Client: The target is a polymerase nucleotidyl transferase domain-containing protein from the TACK group.

Target sequence: MRDALKQFLNSVRKELGPGTRVYLFGSFARGDWLLDSDLDLIVVSSRFKDMPWHERYPLLRRMISPDIPTDILAYTPEEFEEVRRRSVIIMDAESYWVELTEEALT

Starting binder: RIDLRRYRLSPRAIRRLREWAERQAERGAEMHVYLYPDGDGAVYFISPPPAPVPEGLRSLTLDPAGIRRFRAALAELQ

Consultant: All structures and binding effects here are computed, with nothing measured in an assay.

Client: The first candidate mutates the binder with R12L, Y36A and S47D. What is the net effect on binding?

Consultant: The starting binder, our parent, cannot be placed reliably on the target, so its contacts are unknown. The prediction is a net loss. The candidate cannot be placed either, which leaves the cause open.

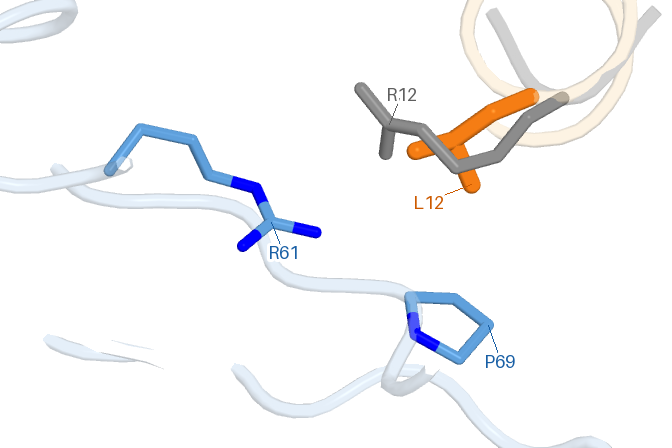
R12L near target R61 and P69, with the old binder laid onto the new pose, the old side chain gray, the new one orange and target residues blue. Throughout, dashed lines are the polar contacts of just the one model drawn; the text counts only contacts that most of the models share.

Client: Does Q24N, in the first helix, make the binder stickier?

Consultant: No, it is predicted to be about equally sticky. The amide side chain is shorter, and the binding position remains uncertain.

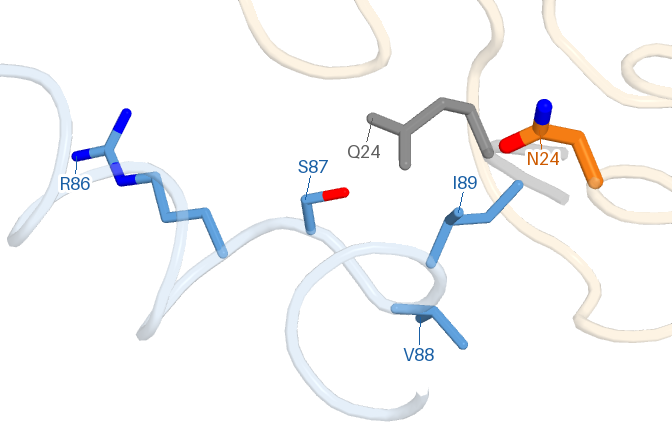
Q24N with target R86, S87, V88 and I89.

Client: Is the loop mutation V53P worse for binding?

Consultant: Yes, it is modelled as worse. Proline restricts the backbone, but there are no dependable contacts to link that to the loss.

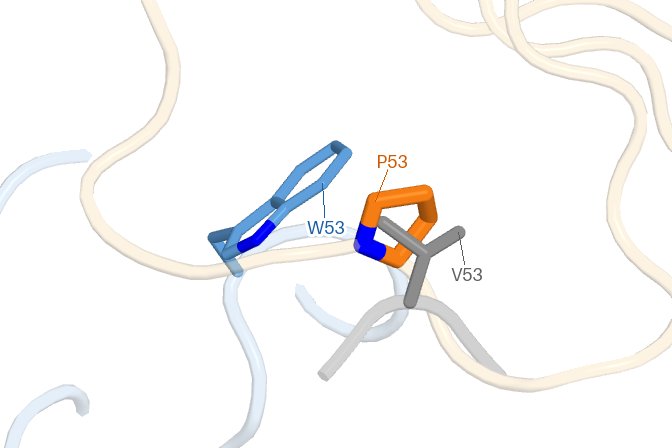
Binder mutation V53P with target W53.

Client: What is the net effect of R16K and W20F in the helix, with G41M in the second strand?

Consultant: A predicted loss. The complex is still unresolved, and no single mutation can be blamed.

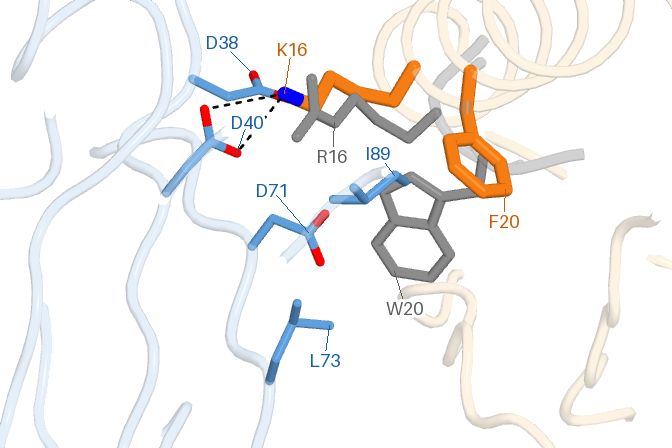
R16K and W20F with target D38, D40, D71, L73 and I89.

Client: Do R15A in the helix and the loop mutations F45I and P49A make it stickier?

Consultant: No, it is expected to be less sticky. Without a trustworthy pose, the reason is unclear.

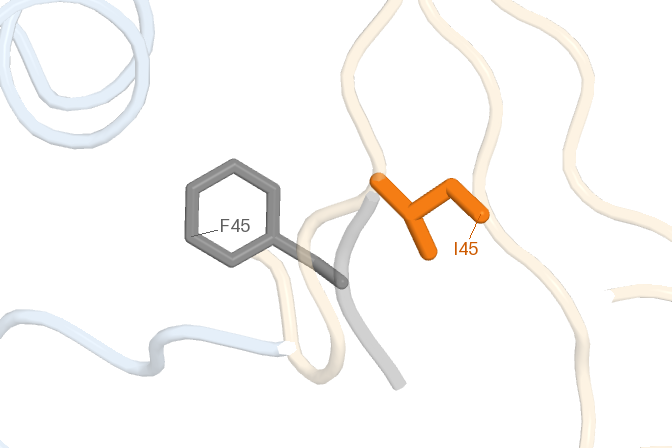
F45I, with the old binder laid onto the new pose and no target residue near enough to draw.

Client: Is a candidate with A13K in the helix, plus G41V and Y44Q in the second strand, worse than the parent?

Consultant: No, it is predicted to bind far better, and it becomes the parent. A defined pose appears: K13 forms a salt bridge with target D71, V41 grazes target Y57, and Q44 rests against target W53. Charge pairing may anchor the helix while valine steadies the strand more than glycine can, but their contributions cannot be separated.

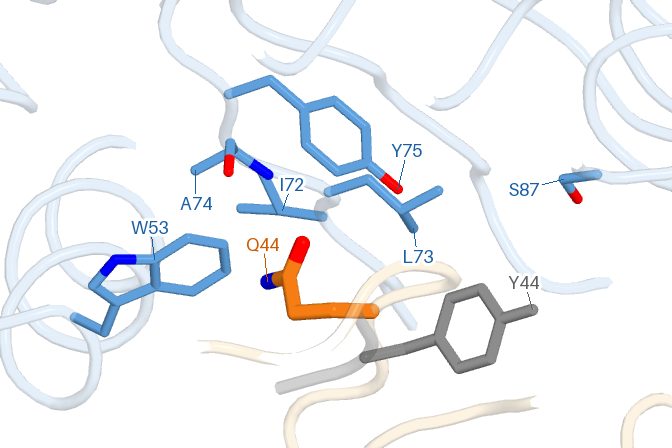
Y44Q with target W53, L73 and Y75.

Client: What is the net effect of K13R, R16Q and Y36E?

Consultant: In the parent, K13 pairs with target D71, and R16 with target D38, D40 and D71. Y36, in the first strand, lies against target Y57 and P58 and hydrogen-bonds to the target's H54 backbone. A large loss is predicted. R13 bridges to target D38 and D71, but Q16 has only a hydrogen bond to target D40, and E36 touches only target Y57. Losing charge at 16 and the ring at 36 probably outweighs the added bridge.

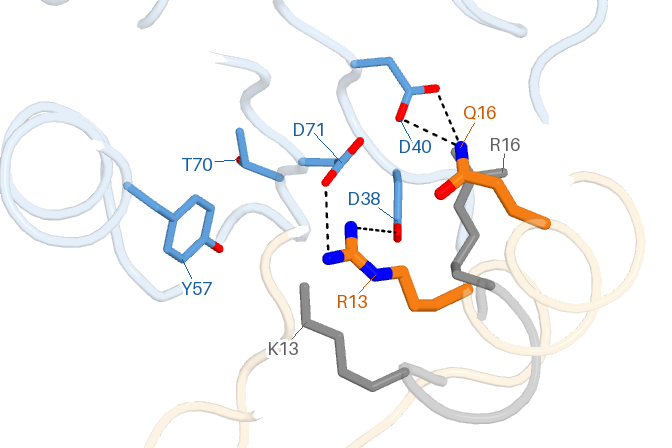
R16Q and K13R with target D38, D40 and D71.

Client: Binder A42 sits against target Y57. Does A42M make it stickier?

Consultant: No, predicted binding is about equal. M42 also reaches target D71, while binder W20 loses that contact and F45 loses its backbone hydrogen bond to target Y75. These shifts may cancel.

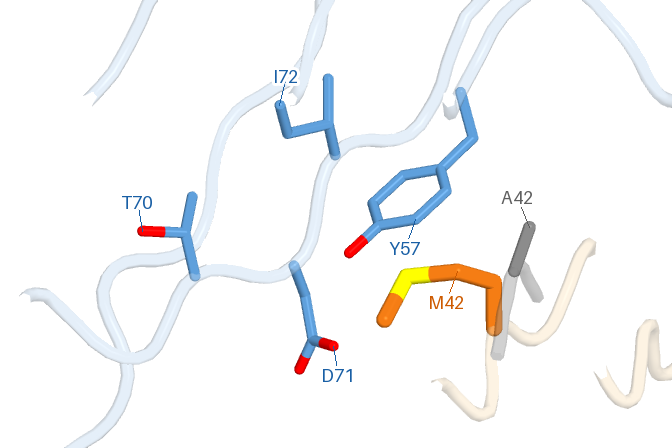
A42M with target Y57, T70, D71 and I72.

Client: Is the R12S, Y36L and V43Y candidate worse?

Consultant: R12 pairs with target D38 and touches target D36 and P69, Y36 holds target H54, Y57 and P58, and V43 skims target L73. Yes, it is modelled as far worse. S12 has no lasting contact, L36 keeps only target Y57, and Y43 meets target D71. The lost salt bridge and aromatic contacts are plausible causes.

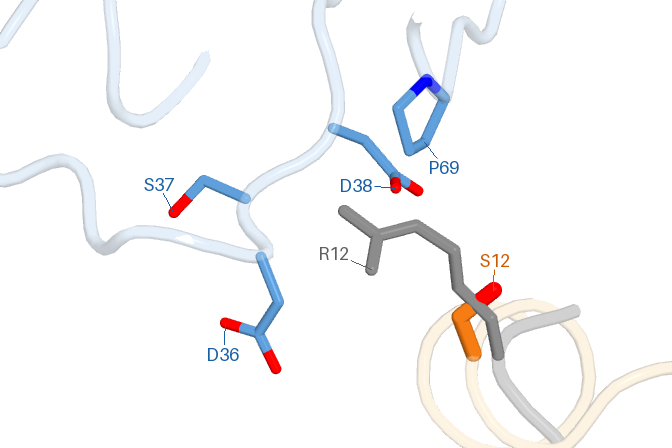
R12S with target D36, S37, D38 and P69.

Client: What is the net effect of V43I alone, at that glancing contact with target L73?

Consultant: None is predicted. I43 stays just as marginal, so the extra carbon seems to add little, although binder Q24 gains a hydrogen bond to the target's V88 backbone.

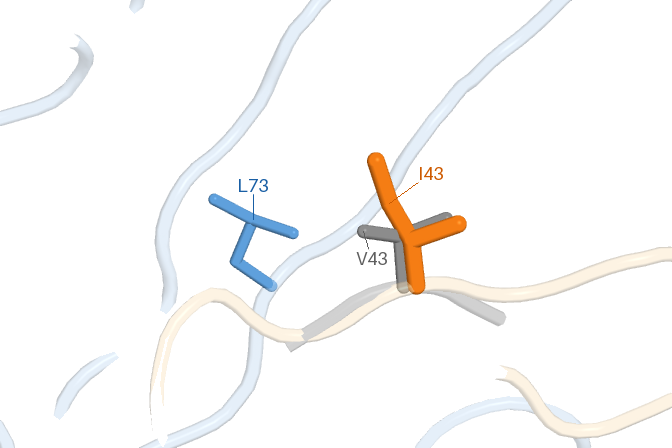
V43I with target L73.

Client: Helix residue W20 leans on target D71 and I89. Does W20K make the binder stickier?

Consultant: No, it is computed to be about as sticky. K20 forms salt bridges with target D40 and D71, and R27 gains one with target D92, but F45 and I46 lose contacts with target Y75. Charge pairing may compensate for lost packing.

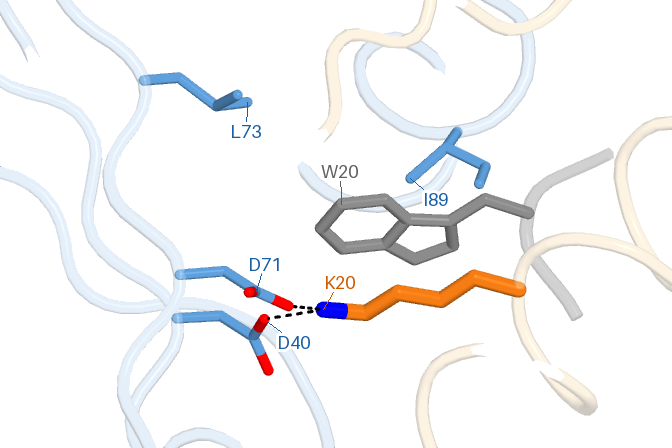
W20K with target D40, D71, L73 and I89.

Client: Is the K13N, Y34W and P49D candidate worse than the parent?

Consultant: K13 pairs with target D71, Y34 in the first strand covers target W53 and H54, and loop residue P49 meets that same W53. Yes, weaker binding is predicted. W34 keeps both neighbors, but N13 loses the salt bridge and D49 hardly reaches the tryptophan. Binder R23 also loses its bridge to target D92. Any of these losses could contribute.

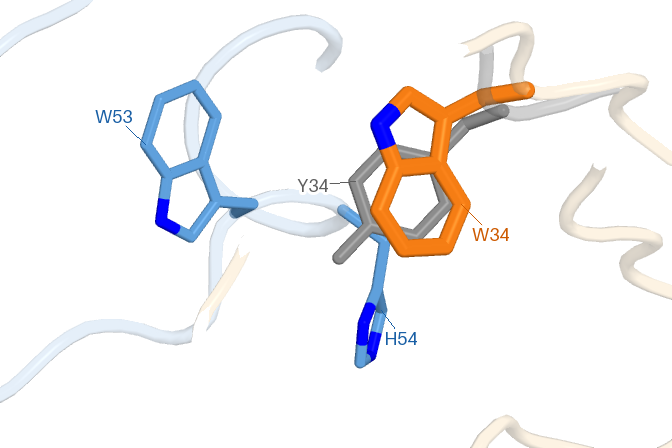
Y34W with target W53 and H54.

Client: What is the net effect of V41E, I46M and P49F?

Consultant: V41 brushes target Y57, P49 touches target W53, and loop residue I46 nestles among target W53, Y75, E79, E82 and V83. The predicted loss is large, and the candidate no longer has a reliable pose. Disturbing the isoleucine's fit or putting charge on the strand might be responsible, but no contacts can confirm it.

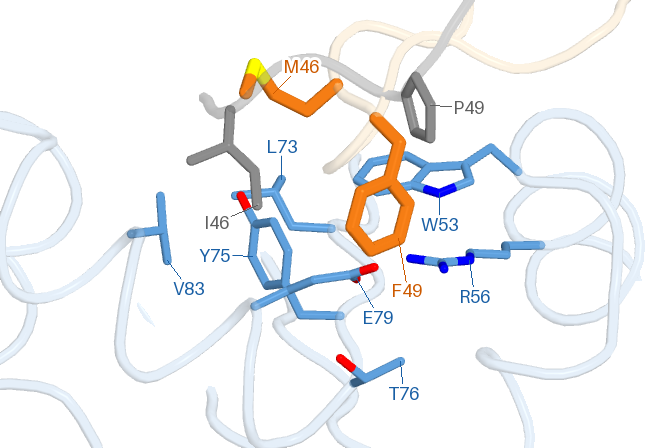
I46M and P49F, laid onto the earlier design's pose, with target W53, Y75, E79 and V83.

Client: Binder R16 bridges to target D38, D40 and D71. Does R16K alone make it stickier?

Consultant: Yes, it is predicted to be stickier, and this is the new parent. K16 keeps those bridges and also fits against target D40. Binder Q24 and Y34 gain hydrogen bonds to the target backbone at V88 and H54, respectively. The smaller lysine may sit more comfortably in the acidic cluster. It appeared earlier in a losing combination, which shows how little a group's outcome says about each member.

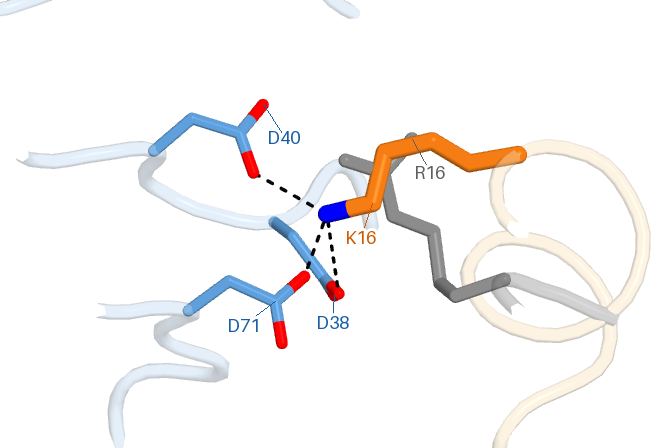
R16K with target D38, D40 and D71.

Client: Is a binder with R12F, D40K and P49W worse than this parent?

Consultant: Here R12 pairs with target D36 and touches target L34, the binder's D40 hydrogen-bonds to target Y57, and P49 meets target W53. Yes, it is expected to be worse. F12 lies along target D36 to D38, K40 against target Y57 and R61, and W49 by target D50 to P52. The new packing apparently fails to replace the salt bridge and hydrogen bond, and target R61 may repel K40.

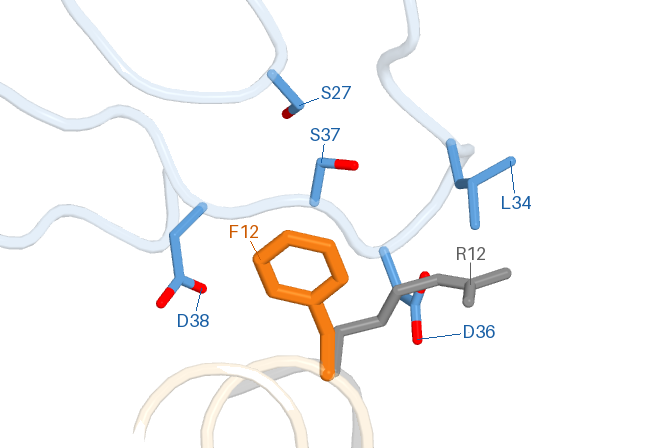
R12F with target L34, D36, S37 and D38.

Client: Binder Y36 bonds to the target's H54 backbone and rests on its Y57 and P58. What is the net effect of Y36H?

Consultant: A net loss in predicted binding. H36 loses the hydrogen bond and only skims target Y57 and P58, while some helix contacts rearrange. This isolates position 36, suggesting that tyrosine's reach and hydroxyl matter. That fits the losing candidates with alanine, glutamate or leucine there.

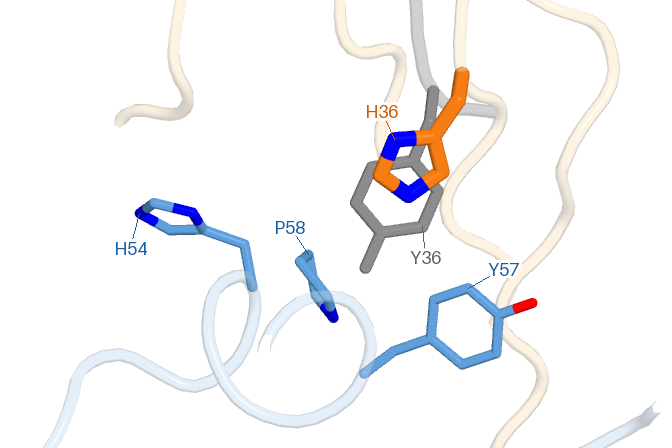
Y36H with target H54, Y57 and P58.

Client: Do Y7F, Q24H and I46A make the binder stickier?

Consultant: Y7 has no stable target contact, Q24 engages target S87 to I89, and I46 sits among target W53, Y75, E79, E82 and V83. No, it is modelled as less sticky. F7 remains uninvolved, H24 keeps target S87 and I89 but loses the V88 bond, and A46 retains only target W53. Binder E30 also loses its bridge to target R86. The space left at 46 is a likely cause, though not isolated.

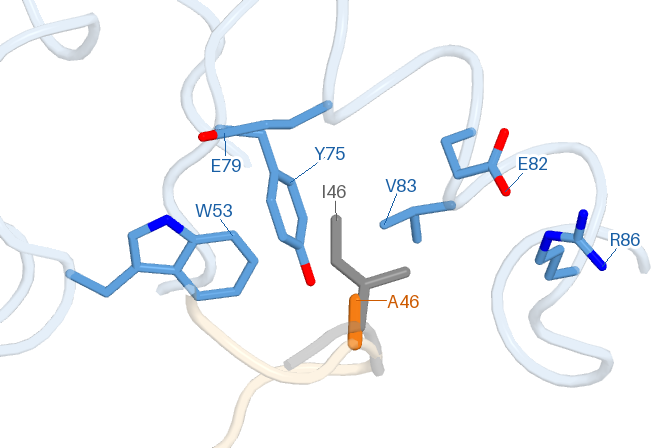
I46A with target W53, Y75, E79, E82 and V83.

Client: Helix residue R27 lies against target V88. Is R27E worse?

Consultant: No, it is predicted to be equivalent. E27 keeps the contact, although binder Q24 loses its bond to that valine's backbone. The contact probably uses the side chain's carbon stem, whatever the charge.

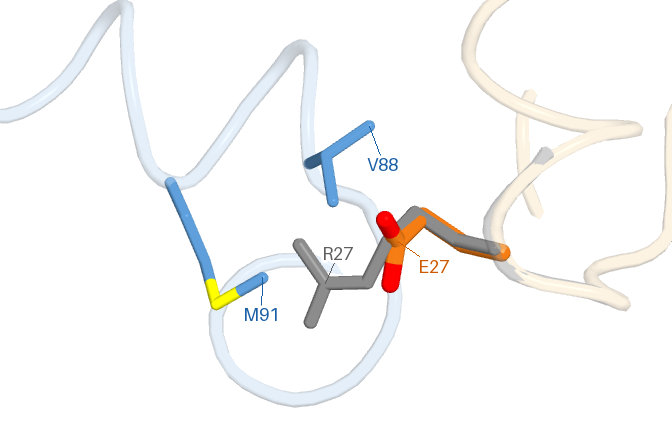
R27E with target V88 and M91.

Client: What is the net effect of A42W, P48F and P49F?

Consultant: A42 touches target Y57, and both prolines touch target W53. A large loss is predicted. W42 adds target W53 and a hydrogen bond to the target's I72 backbone, and F48 reaches target W53 and R56, but F49 finds no steady partner. Binder E30, Y34 and F45 lose polar contacts. The added bulk, or a loop loosened without its prolines, may unsettle the wider interface.

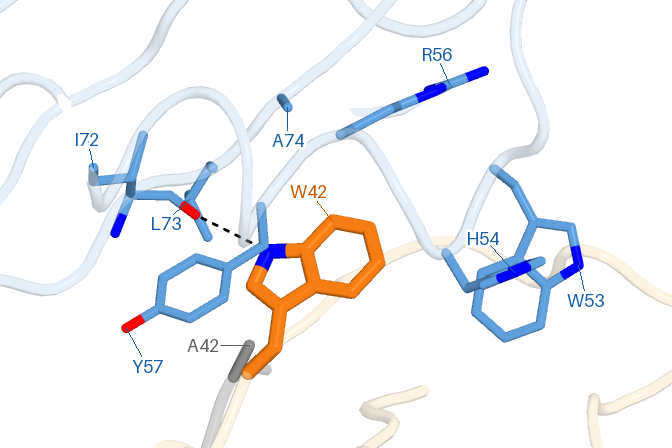
A42W with target W53, Y57 and I72.

Client: Which candidate is best overall?

Consultant: The one carrying A13K, R16K, G41V and Y44Q, which has a confidently modelled interface and is predicted to bind far better than the start.

Its sequence: RIDLRRYRLSPRKIRKLREWAERQAERGAEMHVYLYPDGDVAVQFISPPPAPVPEGLRSLTLDPAGIRRFRAALAELQ

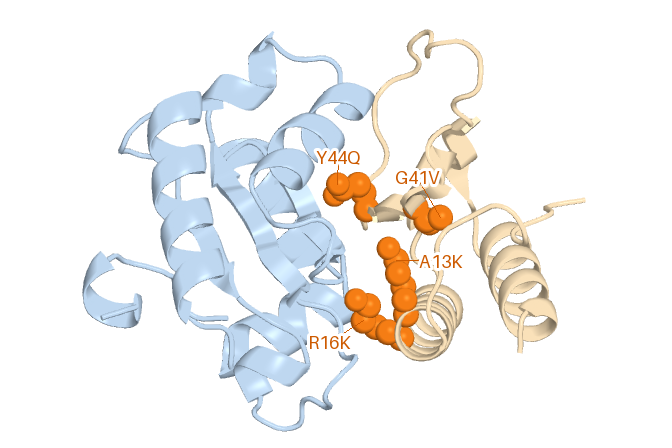
The final complex, with the target pale blue, the binder pale orange and side chains that differ from the start as orange spheres.

Client: What does this target want from a binder?

Consultant: The predictions favor a helix presenting positive charge to target D36, D38, D40 and D71, through binder R12, K13 and K16, with lysine preferred over arginine at 16. Farther along, binder W20, R23 and Q24 meet target I89, while R23 and E30 pair with target D92 and R86.

They also favor tyrosines at binder 34 and 36, combining packing with hydrogen bonds to the target's H54 backbone, with the clearest evidence at 36. Binder V41 and Q44 belong to the favored combination, and in the final model Q44 hydrogen-bonds to target Y75. Hydrophobic F45 covers target L73, I89 and I90, while I46, P48 and P49 gather around target W53.

Single changes at binder 20, 27, 42 and 43 are tolerated without predicted gain. The predictions argue against replacing Y36 and, less certainly because those mutations come in groups, against removing the charges at 12, 13 and 16, shrinking I46, or crowding the proline loop with large aromatic rings.